Editing a nanobody against the flagellar export chaperone FliS

The nanobody covers a mostly helical surface of FliS from the Bacteroidota/Chlorobiota group, where leucines and aromatic side chains lie among polar residues and glutamates. All structures and changes in binding described here are computed, and none is measured.

FliS sequence: MKNPHLKYQQQTVMNASPMKIVVKLYDLAIQASWREDDKRLREILSTLIKGLNFDYEISGQLFSLYQYCQELSRKGEYQEIRELLEPLRDAWEQAANTHPVAVGQ

Starting nanobody: QLQLVESGGGLVQAGGSMRLSCAASGFVKLLIVGWHRQAPGKQRELVAKILRSRTEYDDSVKGRFTISRDNTKNTVYLQMNSLKVEDTAVYYCAAFVLASGTLYQYWGQGTQVTVSS

The two are predicted to dock like this:
């Protein structure tokens, strides 16, 4: 059984940043990983960390994941970073395209 | 539709061992799985978590507890050795999961661990 409360928490775990900005930051991080730009990638991950709202427990999990990605970047493990970020990027994009209230097209 | 099914709790004497299991039903990718505990009158606290090959432990359990996962069974274990009375708590499994393009966090129902002196 899916937990609708957790889905709502996901949509609100970032501070006032729109989810489209989060998707853009993920795209920039993935792009930096292909360029093997460690400094830029870690800066983008830090920006994602700063945007977390720790009133929600899911933000602690995202924090751990972003920190792990920073560690991977320092080691040059860019493919593993993409394996972690790309599915999450798609999840954020899907959430950004969904309204809290059903809306006709 | 993910359910987390916890097992392995019960009564054990101090110095003993116990293994908790958290099995995920359904076919989902578990990103981060953790064990938390809540003693009477205290706040729930993280005990151990696992993300890929990285494990993290609360200082109070380092060297005594081991978290591991079996991806073929979609199951996470907490091996608890050298148990102490202060380890008495309800233990909860929690998973951070990506399913159908949506991020979810699921909690198990909890299992009681009681360590007697």
């Amino acid at each position: 059984m899916k937990n609708p409360h957790l889905k709502y928490q996901q949509q609100t775990v970032m501070n006032a940043s729109p989810m489209k900005i989060v998707v853009k930051l993920y795209d920039l991080a993935i792009q930096a990983s292909w360029r093997e730009d460690d400094k830029r990638l870690r800066e983008i991950l830090s920006t994602l960390i700063k945007g977390l709202n720790f009133d929600y427990e899911i933000s602690g999990q995202l924090f751990s994941l972003y920190q792990y990605c920073q560690e991977l970047s320092r080691k040059g493990e860019y493919q593993e970073i993409r394996e972690l970020l790309e599915p999450l990027r798609d999840a954020w994009e899907q959430a950004a395209n969904t309204h809290p209230v059903a809306v006709g097209q | 539709q993910l359910q987390l099914v916890e097992s392995g709790g019960g009564l054990v004497q101090a110095g003993g061992s116990m293994r908790l299991s958290c099995a995920a039903s359904g076919f989902v990718k578990l990103l981060i799985v953790g064990w938390h505990r809540q003693a009477p009158g205290k706040q729930r606290e993280l005990v151990a978590k696992i993300l890929r090959s990285r494990t993290e432990y609360d200082d109070s359990v380092k060297g005594r507890f081991t978290i591991s996962r079996d991806n073929t069974k979609n199951t996470v274990y907490l091996q608890m050795n050298s148990l102490k009375v202060e380890d008495t708590a309800v233990y909860y499994c929690a998973a951070f999961v990506l399913a159908s393009g949506t991020l979810y966090q699921y909690w198990g129902q909890g299992t009681q661990v009681t360590v007697s002196s």

Numbering is sequential along each chain, with no antibody scheme. Initially, the nanobody's CDR2 lies around FliS Tyr68, CDR1 meets Gln61, and CDR3 reaches Ile58, Leu62, Leu88, Trp92 and the target's N-terminal segment. Each candidate is made from the best nanobody so far, called the reference, and compared with it.

R52G removes a CDR2 arginine that forms salt bridges with FliS Glu80 and Glu83 and rests against Leu84. The edit is predicted to be highly advantageous, and this candidate becomes the reference. Gly52 only grazes the target, but the nanobody shifts: its Leu51 meets FliS Ser64, its Ser53 backbone hydrogen-bonds to Tyr68, and its Gln105 bonds to Gln61. Losing the long side chain probably allows a fit worth more than the salt bridges.

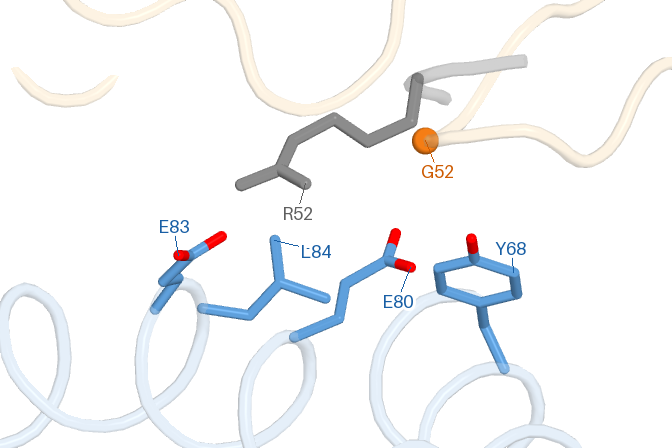
R52G, with the old side chain in gray, the new residue in orange, and FliS Tyr68, Glu80, Glu83 and Leu84 in blue. Dashes in these pictures mark polar contacts in a single prediction; the discussion ignores those that don't recur across predictions.

L98D/G101E changes CDR3, where Leu98 lies against FliS Pro87 and Gly101 brushes Gln10, Ala91 and Gln94. This candidate is far less likely to bind, by the model, and is dropped. It has no reliable placement from which to read contacts. Desolvating carboxylates beside a largely nonpolar patch could be costly, though either edit might be responsible.

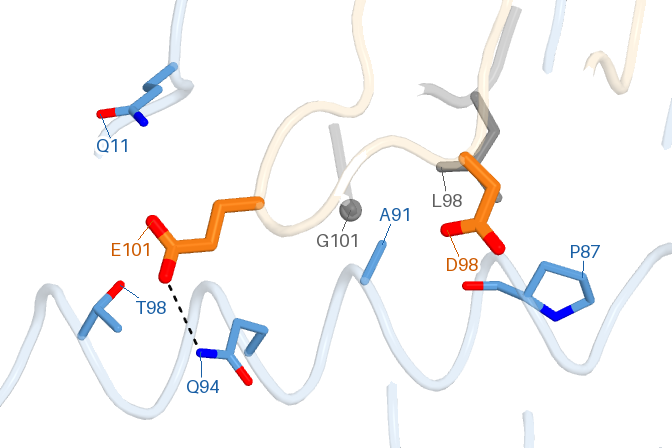
L98D/G101E beside FliS Pro87, Ala91 and Gln94.

G52K/G101N replaces two glycines, the first skimming FliS Tyr68 and Glu80, the second Gln10, Ala91 and Gln94. A much weaker binder is expected, so both glycines stay. The binding geometry is uncertain. A long basic residue at 52 may bring back the arginine's apparent problem, but Asn101 could also contribute.

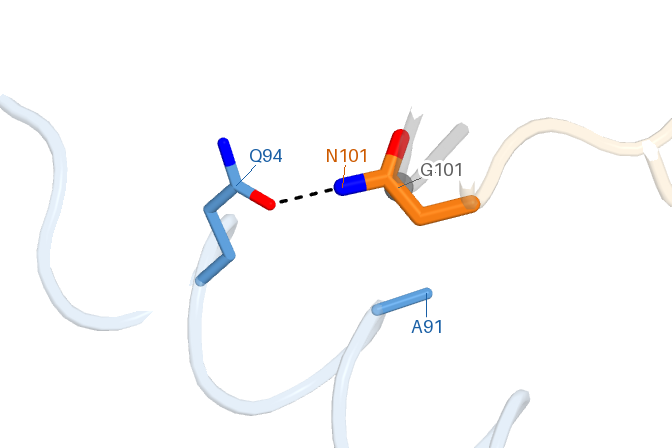
G101N with FliS Ala91 and Gln94.

L51M alters the CDR2 leucine sitting against FliS Ser64 and Tyr68. The edit is predicted to be damaging and is not kept. Methionine retains both partners and adds Leu65, while the nanobody's Ser53 backbone bonds to FliS Glu80. These contacts do not explain the result; perhaps the more flexible side chain costs more to hold still.

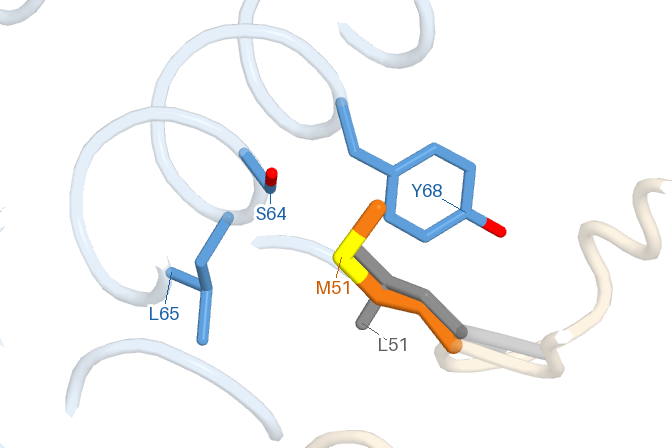
L51M against FliS Ser64, Leu65 and Tyr68.

T102R/Y104G changes CDR3 residues facing the target's N-terminal segment: Thr102 touches FliS Lys7, and Tyr104 touches Pro4 and Lys7. The candidate is expected to be a stronger binder and becomes the reference. Neither new residue holds a lasting contact, but the nanobody repositions and its Gln105 reaches FliS Glu57. Releasing the N-terminal segment may let CDR3 settle better on the helices, although the two edits cannot be separated.

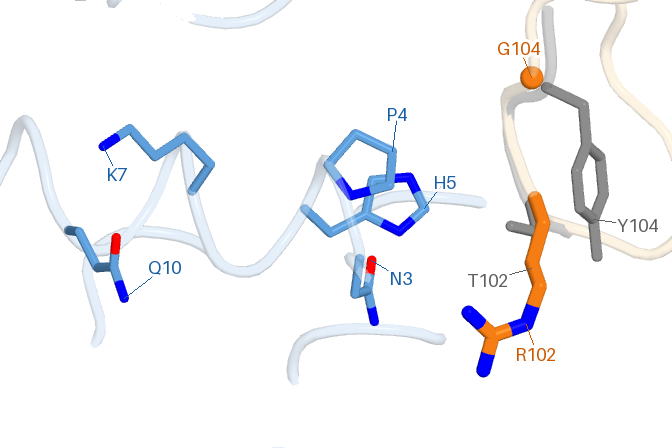
T102R/Y104G near FliS Pro4, Lys7 and Gln10.

S53T/Q105N edits CDR2 Ser53, which hydrogen-bonds to FliS Tyr68, and CDR3 Gln105, which touches Glu57 and bonds to Gln61. The pair is predicted to be tolerated, with no clear gain, and the reference stands. Those interactions survive, as suits such similar polar side chains. Asn105 adds a bond to FliS Glu57 while nanobody Lys49 loses its bond to Ser64, possibly an even trade.

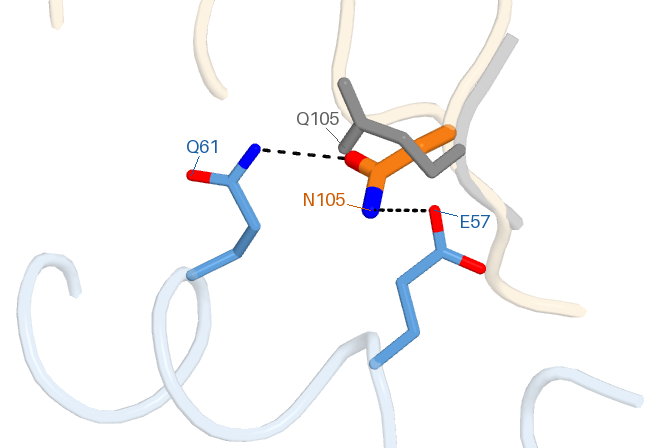
Q105N with FliS Glu57 and Gln61.

F96L/Q105D changes that same glutamine along with CDR3 Phe96, whose ring covers FliS Ile58, Gln61 and Leu62. By the model, this candidate is less likely to bind, and it is set aside. Leu96 no longer reaches the target's Leu62, and Asp105 keeps the Gln61 bond but puts negative charge beside Glu57. Both reduced packing and repulsion are plausible causes.

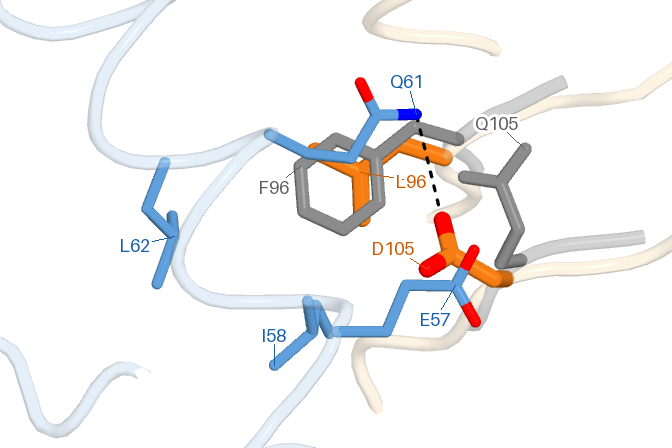
F96L/Q105D beside FliS Glu57, Ile58, Gln61 and Leu62.

S53M/F96T replaces the serine bonded to FliS Tyr68 and the ring spanning Ile58, Gln61 and Leu62. The expected result is a weaker binder, so neither edit is retained. Met53 keeps only the backbone bond, and Thr96 touches only Gln61. Nanobody Leu31 and Leu103 gain contacts with FliS Leu88 and Leu62 respectively, but Gln105 loses its hydrogen bond. The added packing apparently cannot make up for the missing ring and polar bonds.

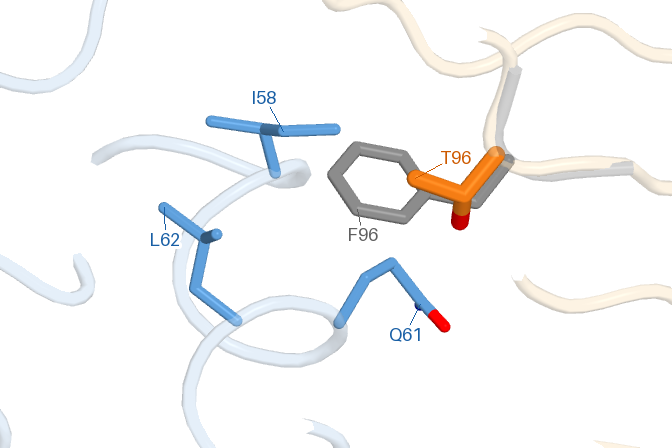
F96T with FliS Ile58, Gln61 and Leu62.

L103S swaps out the CDR3 leucine nestled against FliS Leu88 and Trp92. It is predicted to be severely damaging, and leucine stays. Serine makes only glancing contact with the target's Ala91. Elsewhere, nanobody Leu98 reaches FliS Leu88 and Ser100 bonds to Gln94, while Phe96 loses Gln61. Because this edit stands alone, it is good evidence that the patch favors a substantial hydrophobic partner.

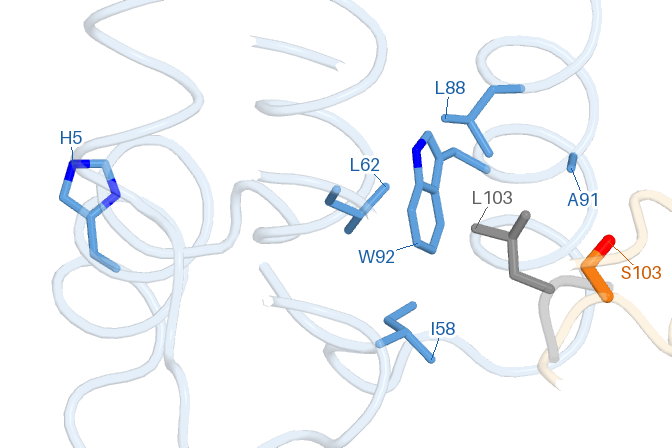
L103S among FliS residues including Leu88, Ala91 and Trp92.

L51W puts tryptophan where the CDR2 leucine meets FliS Ser64 and Tyr68. The model makes this candidate much less likely to bind, and it is discarded. Trp51 retains only Tyr68. Nanobody Ile32 and Phe96 pick up FliS Leu65, while Gln105 leaves Glu57. Taken with methionine, this suggests that the site selects for leucine's shape as well as its hydrophobicity.

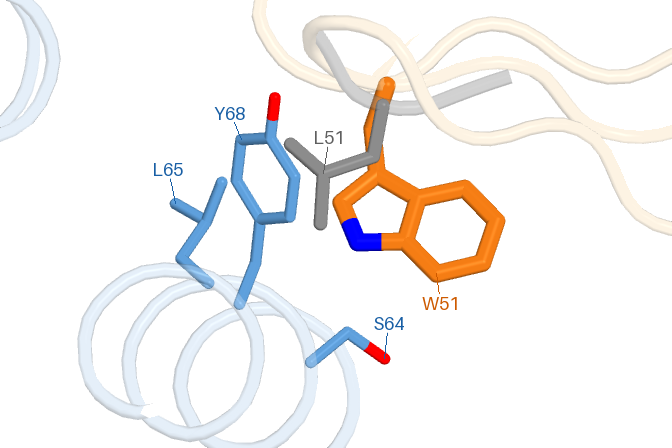
L51W beside FliS Ser64, Leu65 and Tyr68.

V97A/A99Y changes two CDR3 residues that have no persistent contact with FliS. The pair is predicted to be advantageous and joins the reference. Neither replacement engages the target steadily, yet nanobody Lys29 now meets FliS Pro87, and both Leu31 and Leu98 reach Leu88. The benefit may be indirect, through loop shape, and cannot be assigned to either edit alone.

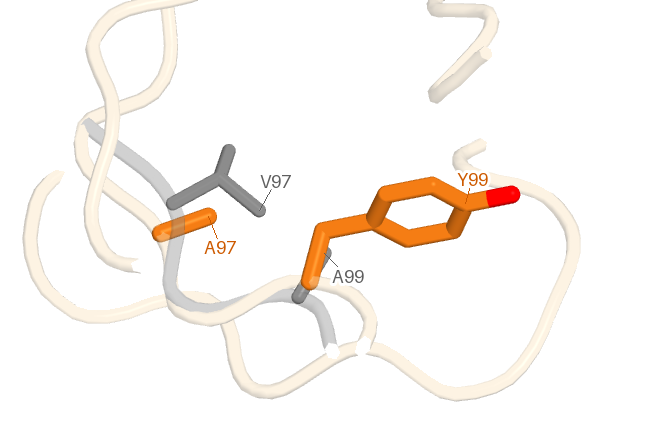
V97A/A99Y, with no FliS residue near enough to be drawn.

R54F/R102H replaces two arginines. Arg54 in CDR2 bonds to the FliS Ser64 backbone, lies along Tyr68 and pairs with Glu71, whereas Arg102 has no regular partner. Predicted binding is essentially unchanged, and so the reference remains. Phe54 keeps only Tyr68, His102 stays unengaged, and nanobody Leu103 loses FliS Trp92. Aromatic packing may compensate for the arginine's polar interactions, so its salt bridge looks dispensable.

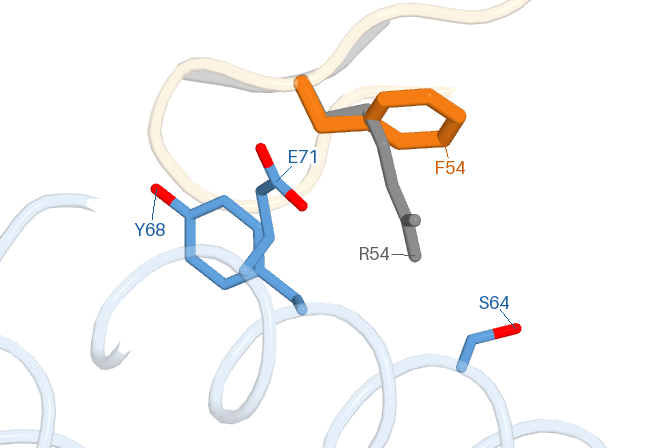
R54F with FliS Ser64, Tyr68 and Glu71.

K29Y edits the CDR1 lysine resting on FliS Pro87. It is predicted to be tolerated without real benefit and is not carried forward. Tyrosine keeps that contact and hydrogen-bonds to the target's Glu83 backbone. The extra bond may do little more than replace one with water.

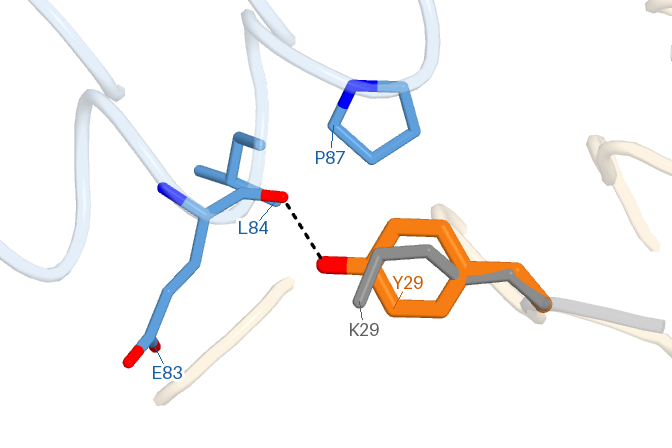
K29Y near FliS Glu83, Leu84 and Pro87.

S53D/F96S changes the nanobody's hydrogen-bond partner for FliS Tyr68 and its ring over Ile58, Gln61 and Leu62. This candidate is expected to bind more weakly and is dropped. Asp53 keeps the backbone bond but approaches the target's acidic Glu80, Ser96 reaches only Gln61, and nanobody Gln105 loses its bond. Although the binder's Leu51 and Leu103 gain nonpolar contacts, repulsion and loss of the ring plausibly outweigh them.

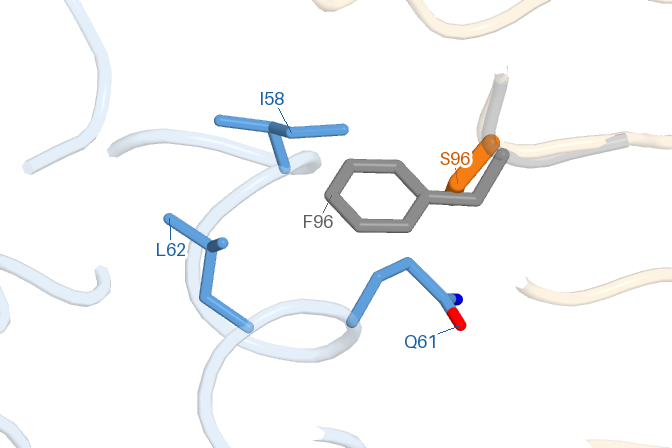
F96S beside FliS Ile58, Gln61 and Leu62.

G101L/Q105N alters the CDR3 glycine grazing FliS Ala91 and Gln94 and the glutamine bonded to Gln61. By the model, it is about as likely to bind as the reference, which stays. Leu101 settles against Ala91 and Gln94, and Asn105 bonds to Glu57 and Gln61. However, nanobody Leu31 and Leu98 lose FliS Leu88, and Lys49 loses its Ser64 bond, so gains and losses may cancel.

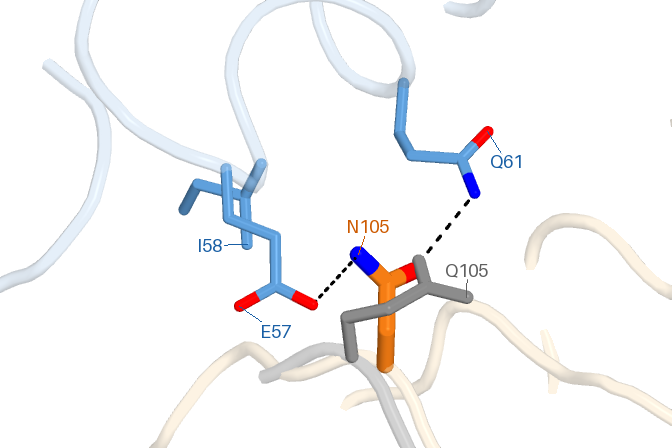
Q105N with FliS Glu57, Ile58 and Gln61.

L31K/R54W replaces CDR1 Leu31, which contacts FliS Leu65 and Leu88, and the arginine engaging Ser64, Tyr68 and Glu71. The pair is predicted to be very damaging and is rejected. Lys31 merely brushes the target's Glu83, Leu84 and Pro87, while Trp54 lies against Gln67, Tyr68 and Glu71. Nanobody Lys29 loses Pro87, and Leu98 trades Leu88 for Ala91. Since phenylalanine appears acceptable at 54, placing a charge at hydrophobic position 31 is the likelier cause, though tryptophan's bulk may matter too.

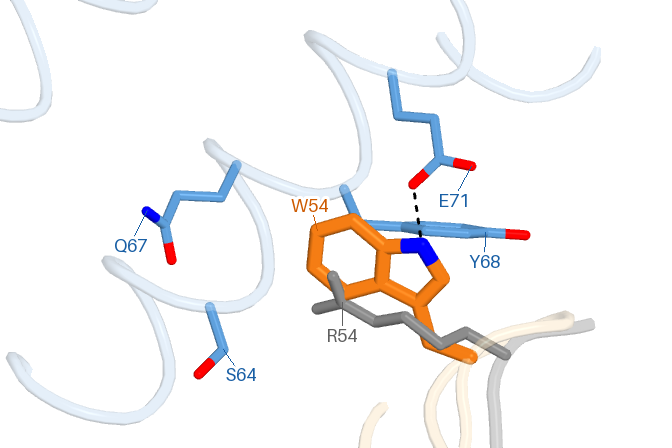
R54W beside FliS Ser64, Gln67, Tyr68 and Glu71.

I32H/F96I edits two neighbors of FliS Gln61: CDR1 Ile32, and Phe96, which also covers Ile58 and Leu62. A far weaker binder is expected, and the reference is kept. No dependable arrangement emerges, so the new contacts are unknown. A more polar residue at 32 and a smaller, branched one at 96 may disrupt the same patch.

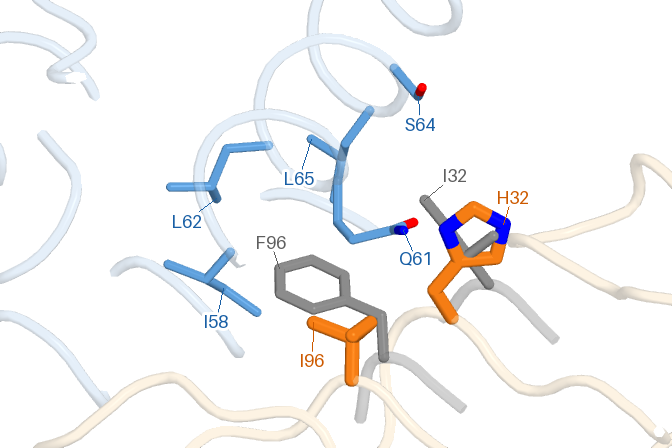
I32H/F96I near FliS Ile58, Gln61, Leu62 and Leu65.

The best design overall carries R52G/V97A/A99Y/T102R/Y104G. It is expected to be a much stronger binder than the starting nanobody, and its interface is modelled with confidence.

Its sequence: QLQLVESGGGLVQAGGSMRLSCAASGFVKLLIVGWHRQAPGKQRELVAKILGSRTEYDDSVKGRFTISRDNTKNTVYLQMNSLKVEDTAVYYCAAFALYSGRLGQYWGQGTQVTVSS

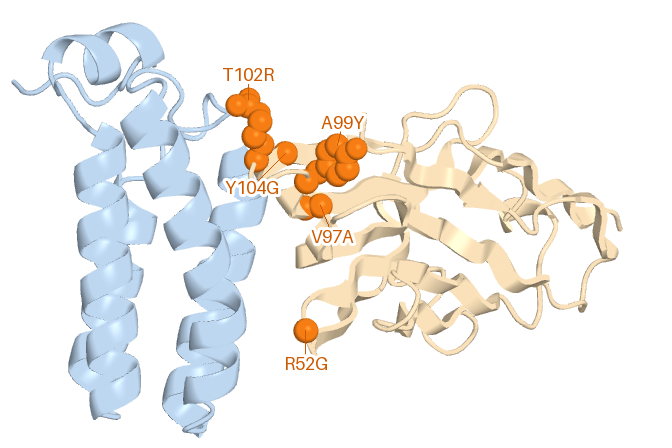
The whole complex, with FliS in pale blue, the nanobody in pale orange, and side chains that differ from the start as orange spheres.

The predictions favor a binder that covers the FliS helices with well-fitted hydrophobic side chains. On the nanobody, that means leucine at 103 for FliS Leu88 and Trp92, and leucine at 51 for Ser64 and Tyr68, both supported by single edits. Paired edits suggest keeping Phe96 over the target's Ile58 and Leu62, along with nonpolar residues at binder positions 31, 32 and 98. Around this core, neutral hydrogen-bonding residues at 53 and 105 suit FliS Tyr68 and Gln61, while binder positions 29 and 54 allow some variety.

The predictions also favor glycine at 52 and the CDR3 pairs Ala97/Tyr99 and Arg102/Gly104, which seem to help by positioning other residues. They argue against long basic side chains at 52, methionine or tryptophan at 51, shrinking or charging the hydrophobic core, and placing acidic residues next to FliS Glu57 or Glu80.